Biochemist: The target is a putative pterin-4-alpha-carbinolamine dehydratase from Pseudomonadota, and the sequence may be only one domain of it. The binder is a nanobody.
Target sequence: MLELLSTDARAALAASGWAPTAGRDAIRKRYQFADFNAAFSFMTRVALKAELMNHHPEWSNSWNVVDITLSTHDANGLTSHDETLAHFIDKAARIAN
Starting nanobody: QVQLVESGGGVVQAGGSLRLSCAASGSTDNLDYMAWYRQAPGNVRRLVAAINVDDGQPNYEDSVRGRFTISRDNAENTVSLQMNSLKPEDTAIYYCNVHRWNDVLLRYKLSWGQGTQVTVSS

Folding the sequences together gives this model.
Amino acid sequence: MLELLSTDARAALAASGWAPTAGRDAIRKRYQFADFNAAFSFMTRVALKAELMNHHPEWSNSWNVVDITLSTHDANGLTSHDETLAHFIDKAARIAN
Amino acid sequence: QVQLVESGGGVVQAGGSLRLSCAASGSTDNLDYMAWYRQAPGNVRRLVAAINVDDGQPNYEDSVRGRFTISRDNAENTVSLQMNSLKPEDTAIYYCNVHRWNDVLLRYKLSWGQGTQVTVSS
Repeated sequence: MLELLSTDARAALAASGWAPTAGRDAIRKRYQFADFNAAFSFMTRVALKAELMNHHPEWSNSWNVVDITLSTHDANGLTSHDETLAHFIDKAARIAN
Repeated sequence: QVQLVESGGGVVQAGGSLRLSCAASGSTDNLDYMAWYRQAPGNVRRLVAAINVDDGQPNYEDSVRGRFTISRDNAENTVSLQMNSLKPEDTAIYYCNVHRWNDVLLRYKLSWGQGTQVTVSS
């Protein structure tokens, strides 16, 4: 069973713009792109990484906006999988913009 | 290893201003973010403001948005926090922080300053 994230890891995620959610131990971030093509490209890159990690986001897309929530259901909270995927998502977003 | 030195704390009347500064030295080449956190007595340390080292984009905790401004001097690896319209609830120890992603360990690595006290009297 994976350990829940440390306070330091949570501090780093907060500084990167990931906000804690209400009601459960999860983090959320909203991304906005120039258009749908950029948003979908971003999501495609994230989807491939998520499948490689066997760790998938909860997300939605509307036009050029992507909302992403991360948590580890088996751990009922944030784990290193969430930390790693969050980092990848931020890098992918920078490339797509 | 990164070493951080904060300055600029003190006592100020409500409605006043202070400017905090933090100088980073050591292995500063690959930082991702520079940030300020604060901790009031009996509370957890929480983010106040952060700035992305690569693109300069800031983010702020909601209660300070519009009152505080984070900025970075690229040449000196110094991050500053301009605090205006201070309120008694802003009273806390303010900590400078930097972090980067470690590709080998697959985790964020952080360094913290010693902290500087800000006291806002009513």
Where do they meet?

Structural biologist: On two helical stretches of the target, one from Asp8 to Ser16 and one from Glu83 to Arg94. Every structure and every outcome we discuss is computed; none has been measured at the bench. Residues are numbered sequentially along each chain. In the starting model, the nanobody's Tyr33 (CDR1), Ala50 (CDR2) and framework Leu47 lie against the target's Ala14–Ser16 stretch, and Asn59 (CDR2) hydrogen-bonds to the backbone of Ala15. Framework Tyr37 and Trp112 sit at target Ala11, with Trp112 also hydrogen-bonded to Asp8. From CDR3, His99 and Leu110 cover Ala12, while Trp101 and Tyr108 reach the second helix at Glu83.

Biochemist: The first round pairs A35V in CDR1 with L110P in CDR3. How does it fare?

Structural biologist: It is predicted to destabilize the complex strongly, so the parent sequence stays as it is. Val35 touches target Ala15 more firmly than Ala35 did, but Pro110 keeps only Asp8 and loses Ala12. Nearby, Tyr108 lets go of Leu13 and Glu83, despite a new hydrogen bond to His87. Proline is smaller than leucine and probably covers less of the surface, though the pair can't be separated.

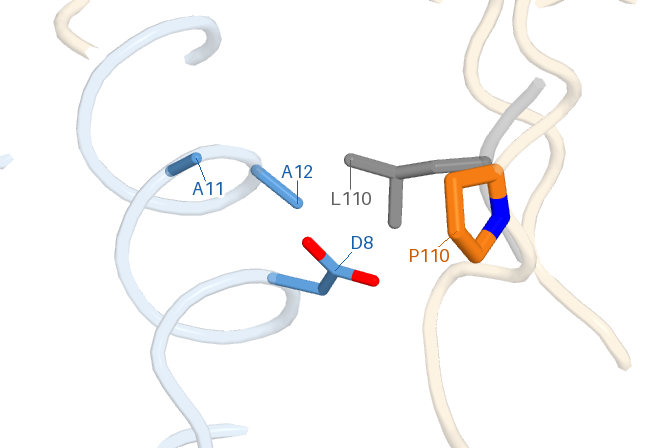
L110P, with the old side chain in gray, the new one in orange and target residues Asp8, Ala11 and Ala12 in blue. These views use one predicted model apiece and draw its polar contacts as dashes; the text goes by what most predictions agree on, which may be fewer bonds.

Biochemist: Next, Y33G in CDR1 with L110Y in CDR3?

Structural biologist: This pair is strongly disfavored by the calculation and is dropped. Tyr33 had covered the target's Ala15 and Ser16; Gly33 has no side chain to do so. Tyr110 still meets Asp8 but trades Ala12 for Ala9, and Trp112 loses its hydrogen bond to Asp8. The bare glycine likely leaves a gap, but the share of each replacement is unknown.

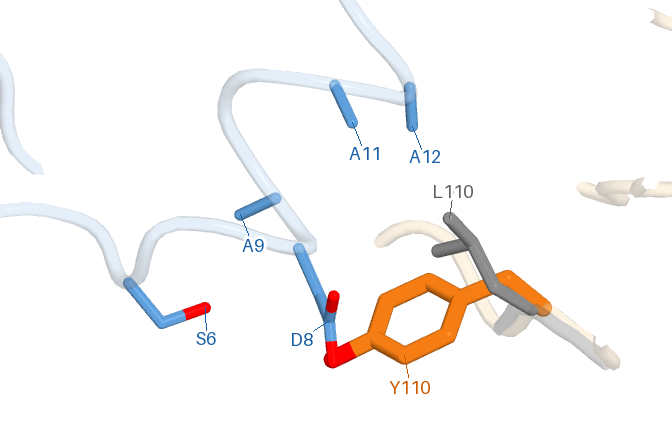
L110Y beside target residues Asp8, Ala9, Ala11 and Ala12.

Biochemist: Then Y33P in CDR1 with Y108R in CDR3. Tyr108 touches target Ala12, Leu13 and Glu83, and its backbone hydrogen-bonds to Glu83.

Structural biologist: The double replacement is expected to be a far weaker binder, and the parent sequence is kept. The model can't settle on a reliable placement for either new residue, so there are no contacts to interpret. What is certain is that two aromatic rings have gone at once, which may be part of the cause.

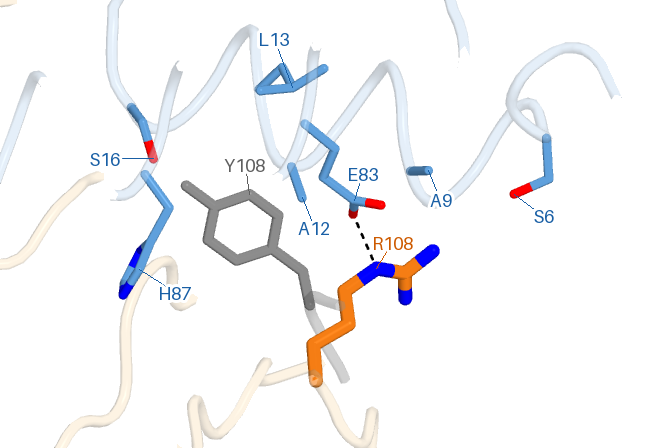
Y108R near target residues Ala12, Leu13, Glu83 and His87.

Biochemist: H99E stands alone in its round. What does the acid do in CDR3?

Structural biologist: It is predicted to diminish binding, though less drastically than the earlier replacements, and it is not adopted. Glu99 still rests on target Ala12, as His99 did, while neighboring Tyr108 loses Leu13. Perhaps a full negative charge gains little beside a small nonpolar alanine.

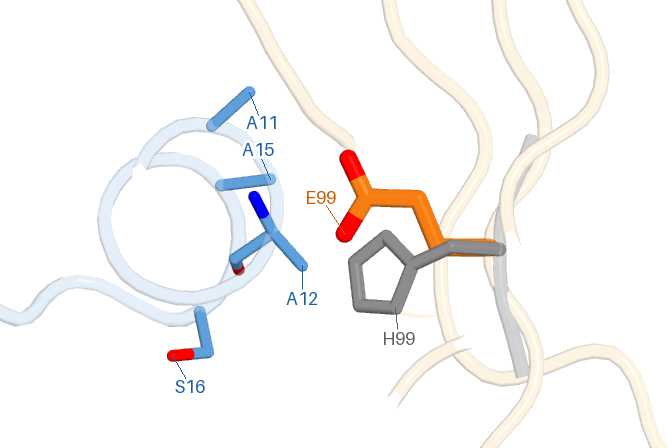
H99E near target residues Ala11, Ala12, Ala15 and Ser16.

Biochemist: A50V adds a little bulk in CDR2, where Ala50 sits against target Ala15. Does that help?

Structural biologist: No, it is predicted to destabilize the complex by a wide margin, and Ala50 stays. Val50 makes only marginal contact with Ala15, Leu47 comes away from Ala14 and Ala15, and Leu110 leaves Ala12. The likely reason is size: there seems to be no room here for a larger side chain.

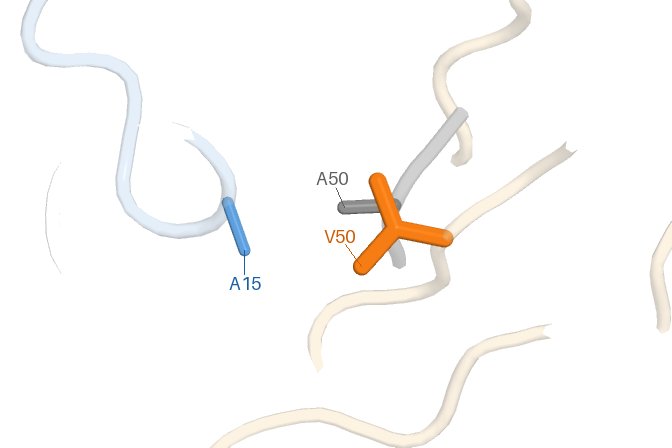
A50V at target residue Ala15.

Biochemist: The next round joins D32E in CDR1 and N52H in CDR2. Neither original residue has a lasting contact with the target.

Structural biologist: Together they are predicted to stabilize the complex, and both are carried into the parent sequence. Glu32 hydrogen-bonds to target His87, while His52 lies against Arg94 and hydrogen-bonds to it. Tyr108 also gains contact with His87. Longer or larger polar side chains probably reach partners that the old ones missed, but the round doesn't show which replacement matters more.

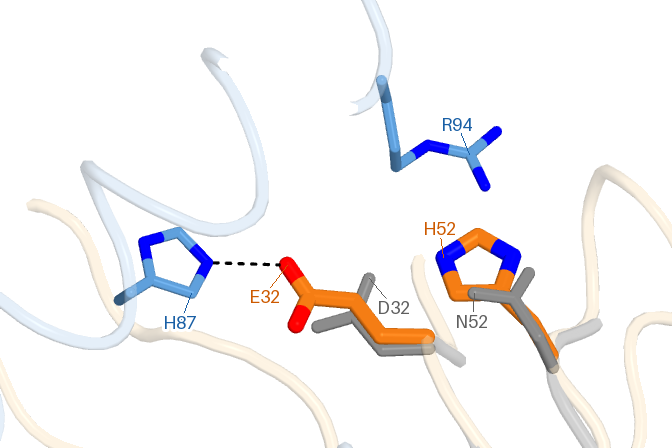
D32E and N52H with target residues His87 and Arg94.

Biochemist: What if both of those positions become aromatic, as E32Y/H52Y?

Structural biologist: That is expected to be a much weaker binder, so Glu32 and His52 remain. Neither tyrosine is placed reliably, and the modelled bonds to His87 and Arg94 can't be counted on. Tyrosine lacks glutamate's negative charge, which may matter at position 32, but the pair leaves this open.

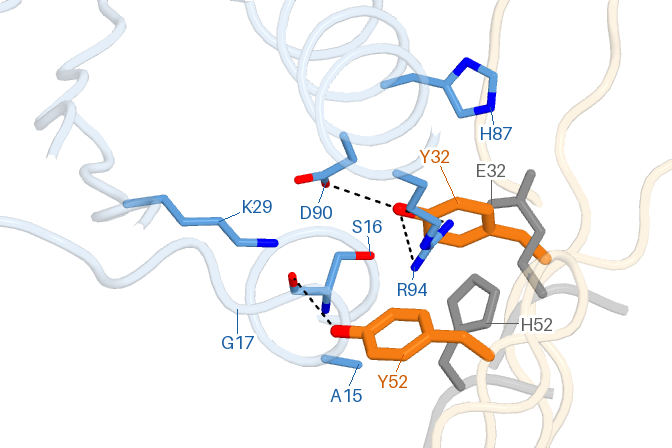
E32Y and H52Y near target residues His87, Asp90 and Arg94.

Biochemist: D55E in CDR2 comes with Y108N in CDR3. Asp55 forms a salt bridge with target Arg94.

Structural biologist: The calculation strongly disfavors the pair, and the parent sequence is unchanged. Glu55 keeps the charge and still touches Arg94, but the salt bridge is lost. Asn108 holds on to Ala12 alone, giving up Leu13, Glu83, His87 and the backbone hydrogen bond to Glu83. Asparagine is smaller and has no ring, so it probably fills the site poorly; how much Glu55 adds to the loss is unclear.

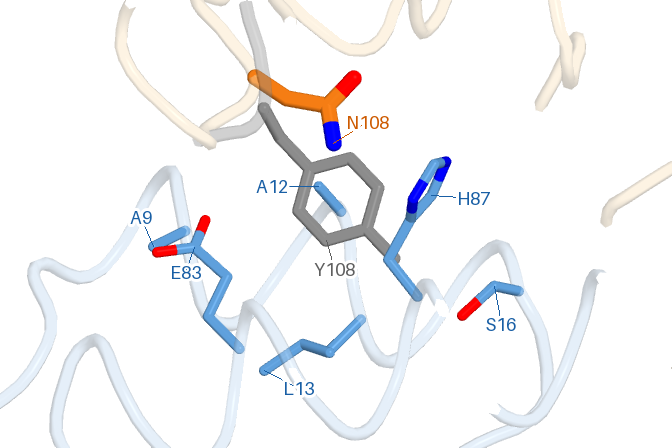
Y108N near target residues Ala12, Leu13, Glu83 and His87.

Biochemist: Now two CDR1 replacements, Y33R and A35W?

Structural biologist: They are predicted to diminish binding severely, and neither is kept. The model finds no dependable position for Arg33 or Trp35, so the old contacts of Tyr33 with target Ala15 and Ser16 can't be relied on. Tryptophan is far larger than alanine and may simply not fit, but the round doesn't isolate it.

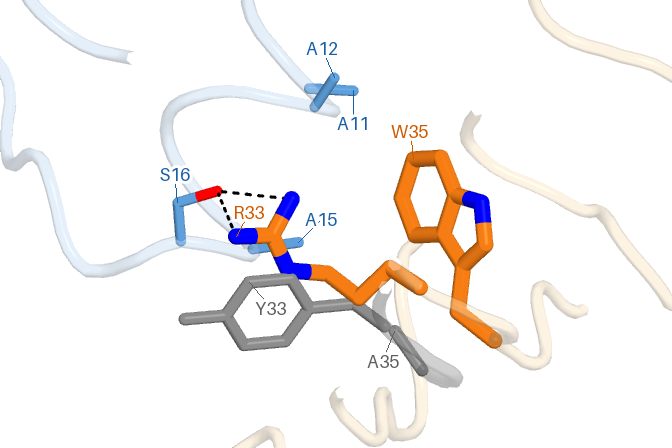
Y33R and A35W near target residues Ala11, Ala12, Ala15 and Ser16.

Biochemist: Q57E and P58T are neighbors in CDR2, and neither original residue has a steady contact. What changes?

Structural biologist: Binding is predicted to improve, and both replacements join the parent sequence. Glu57 forms a salt bridge with target Arg94, and Tyr33 gains a hydrogen bond to the same arginine. Asn59 now bonds to the backbone of Ala15 rather than Ala14. Thr58 still touches nothing. Opposite charges offer a plausible reason for the gain, although Thr58 can't be ruled out as a contributor.

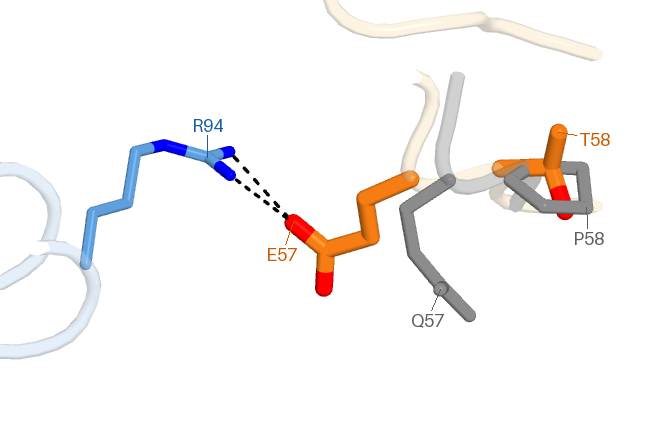
Q57E and P58T with target residue Arg94.

Biochemist: K109E reverses a charge in CDR3, at a residue that doesn't contact the target. Does it matter?

Structural biologist: It is favored by the calculation, and Glu109 is carried forward. Yet Glu109 has no steady contact either, and no other contact changes. The model gives the result without showing its cause.

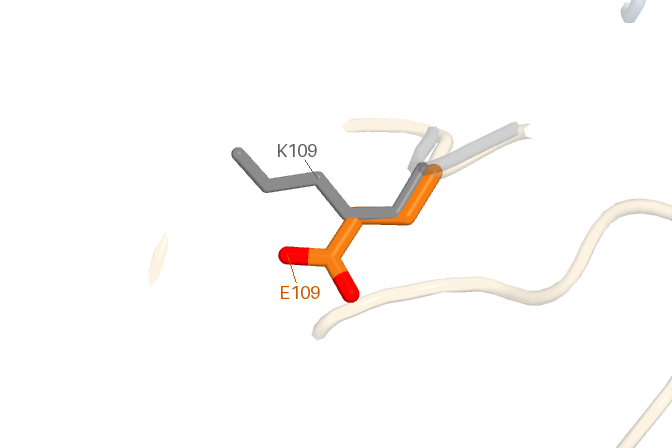
K109E, with no target residue close enough to be drawn.

Biochemist: Y108L tests the CDR3 tyrosine by itself. Is a greasy side chain enough?

Structural biologist: Apparently not: Y108L is expected to be a far weaker binder, and Tyr108 stays. Leu108 keeps Ala12, Leu13, Glu83 and the backbone hydrogen bond to Glu83; only the contact with His87 disappears. That is a small change for so large a predicted loss. The missing aromatic ring is a reasonable suspect.

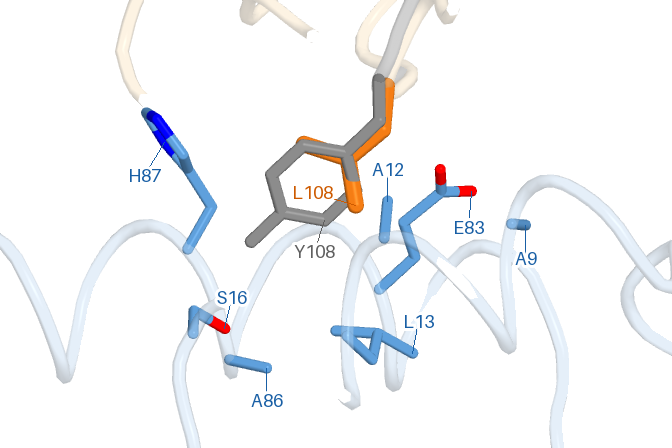
Y108L near target residues Ala12, Leu13, Glu83 and His87.

Biochemist: Y33P returns, this time with R107I in CDR3. Arg107 only grazes target Glu83.

Structural biologist: The pair is predicted to weaken the complex greatly and is rejected. Pro33 has only faint contact with Ala15 and Ser16 and loses the hydrogen bond to Arg94. Glu32 also loses its bond to His87. Ile107 grazes Glu83 much as arginine did. Proline is smaller than tyrosine and has no hydroxyl, which fits the lost contacts at position 33.

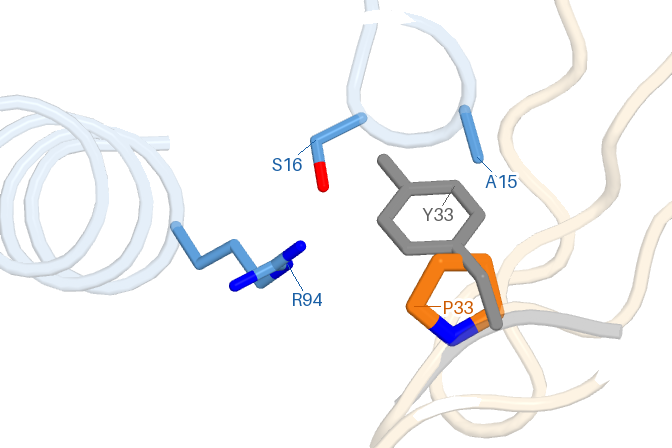
Y33P near target residues Ala15, Ser16 and Arg94.

Biochemist: And Y108R on its own, with target Glu83 nearby?

Structural biologist: It is strongly disfavored by the calculation, and Tyr108 remains. Arg108 keeps Ala12, His87 and the backbone hydrogen bond, but its side chain no longer rests on Leu13 or Glu83. A positive charge near Glu83 evidently doesn't make up for the lost ring in this model.

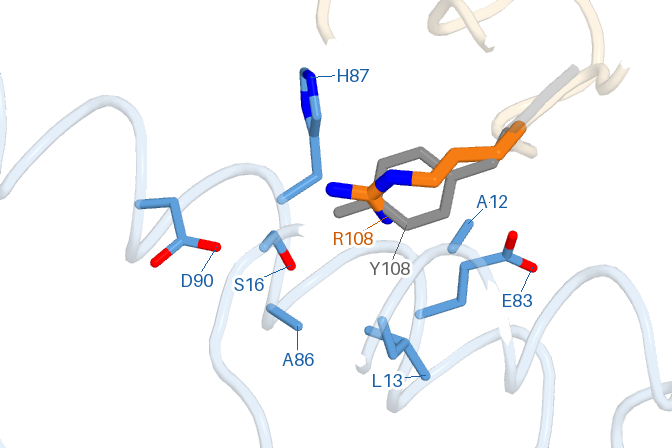
Y108R near target residues Ala12, Leu13, Glu83 and His87.

Biochemist: Y33W keeps an aromatic ring in CDR1, and D55P changes CDR2 in the same round. What happens?

Structural biologist: The complex is predicted to be strongly destabilized, so both originals stay. Trp33 still covers Ala15 and Ser16 but loses the hydrogen bond to Arg94. Pro55 merely brushes Arg94 where Asp55 had a salt bridge. Proline carries no charge to pair with the arginine, a likely part of the loss, though Trp33 may share it.

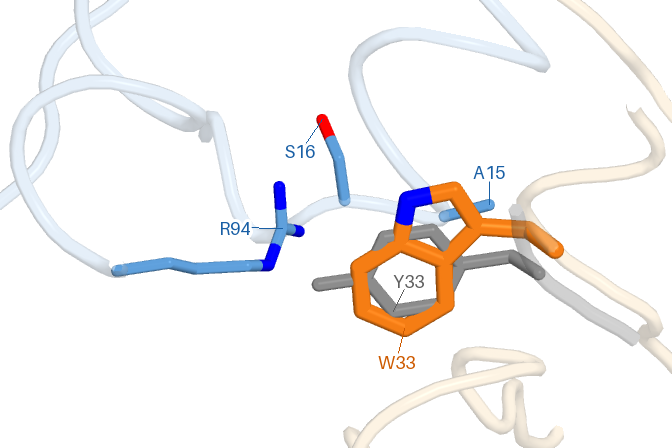
Y33W near target residues Ala15, Ser16 and Arg94.

Biochemist: Last, H99N and L106D, both in CDR3?

Structural biologist: Predicted binding is essentially unchanged, and the parent sequence is kept. Asn99 touches Ala12 and Ala15 only lightly, where His99 sat firmly on Ala12. Asp106 skims Glu83 and Thr84 just as Leu106 did. Position 106 seems to contribute little, which may be why its change costs nothing visible.

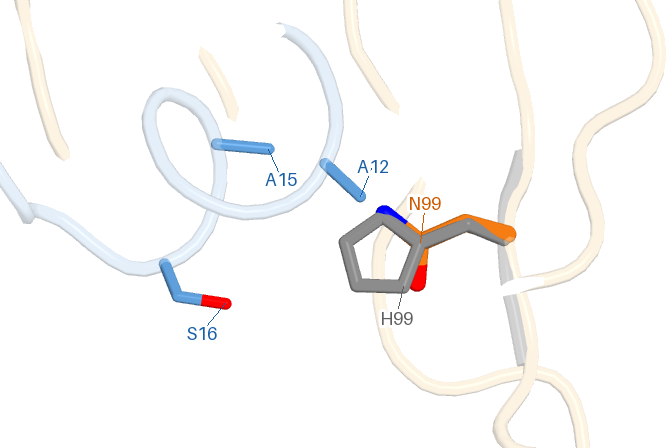
H99N near target residues Ala12, Ala15 and Ser16.

Biochemist: So which sequence comes out on top?

Structural biologist: The parent sequence as it now stands, carrying D32E, N52H, Q57E, P58T and K109E. It is expected to be a far stronger binder than the starting nanobody.
Final nanobody: QVQLVESGGGVVQAGGSLRLSCAASGSTDNLEYMAWYRQAPGNVRRLVAAIHVDDGETNYEDSVRGRFTISRDNAENTVSLQMNSLKPEDTAIYYCNVHRWNDVLLRYELSWGQGTQVTVSS

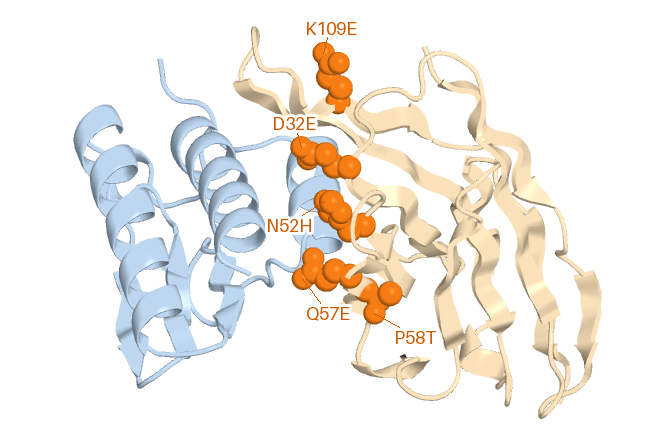
The whole final complex, target in pale blue and nanobody in pale orange, with the changed side chains as orange spheres.

Biochemist: What does this target want from a binder?

Structural biologist: The predictions favor a tyrosine at 108, facing Ala12, Leu13, Glu83 and His87; leucine and arginine each fail there alone. They favor a small residue at 50, against Ala15, since even valine costs a lot. Tyr33 also looks valuable, covering Ala15 and Ser16 and bonding to Arg94, but its replacements were always tested in pairs. The same doubt applies to Leu110, beside Asp8 and Ala12.

Around Arg94, the predictions favor acids at 55 and 57 and a histidine at 52, with Glu32 reaching His87. Aspartate looks better than glutamate at 55, though that too rests on a paired round. At 99, avoid a negative charge; asparagine seems tolerable, at least alongside Asp106. Glu109 is favored for reasons the contacts don't reveal.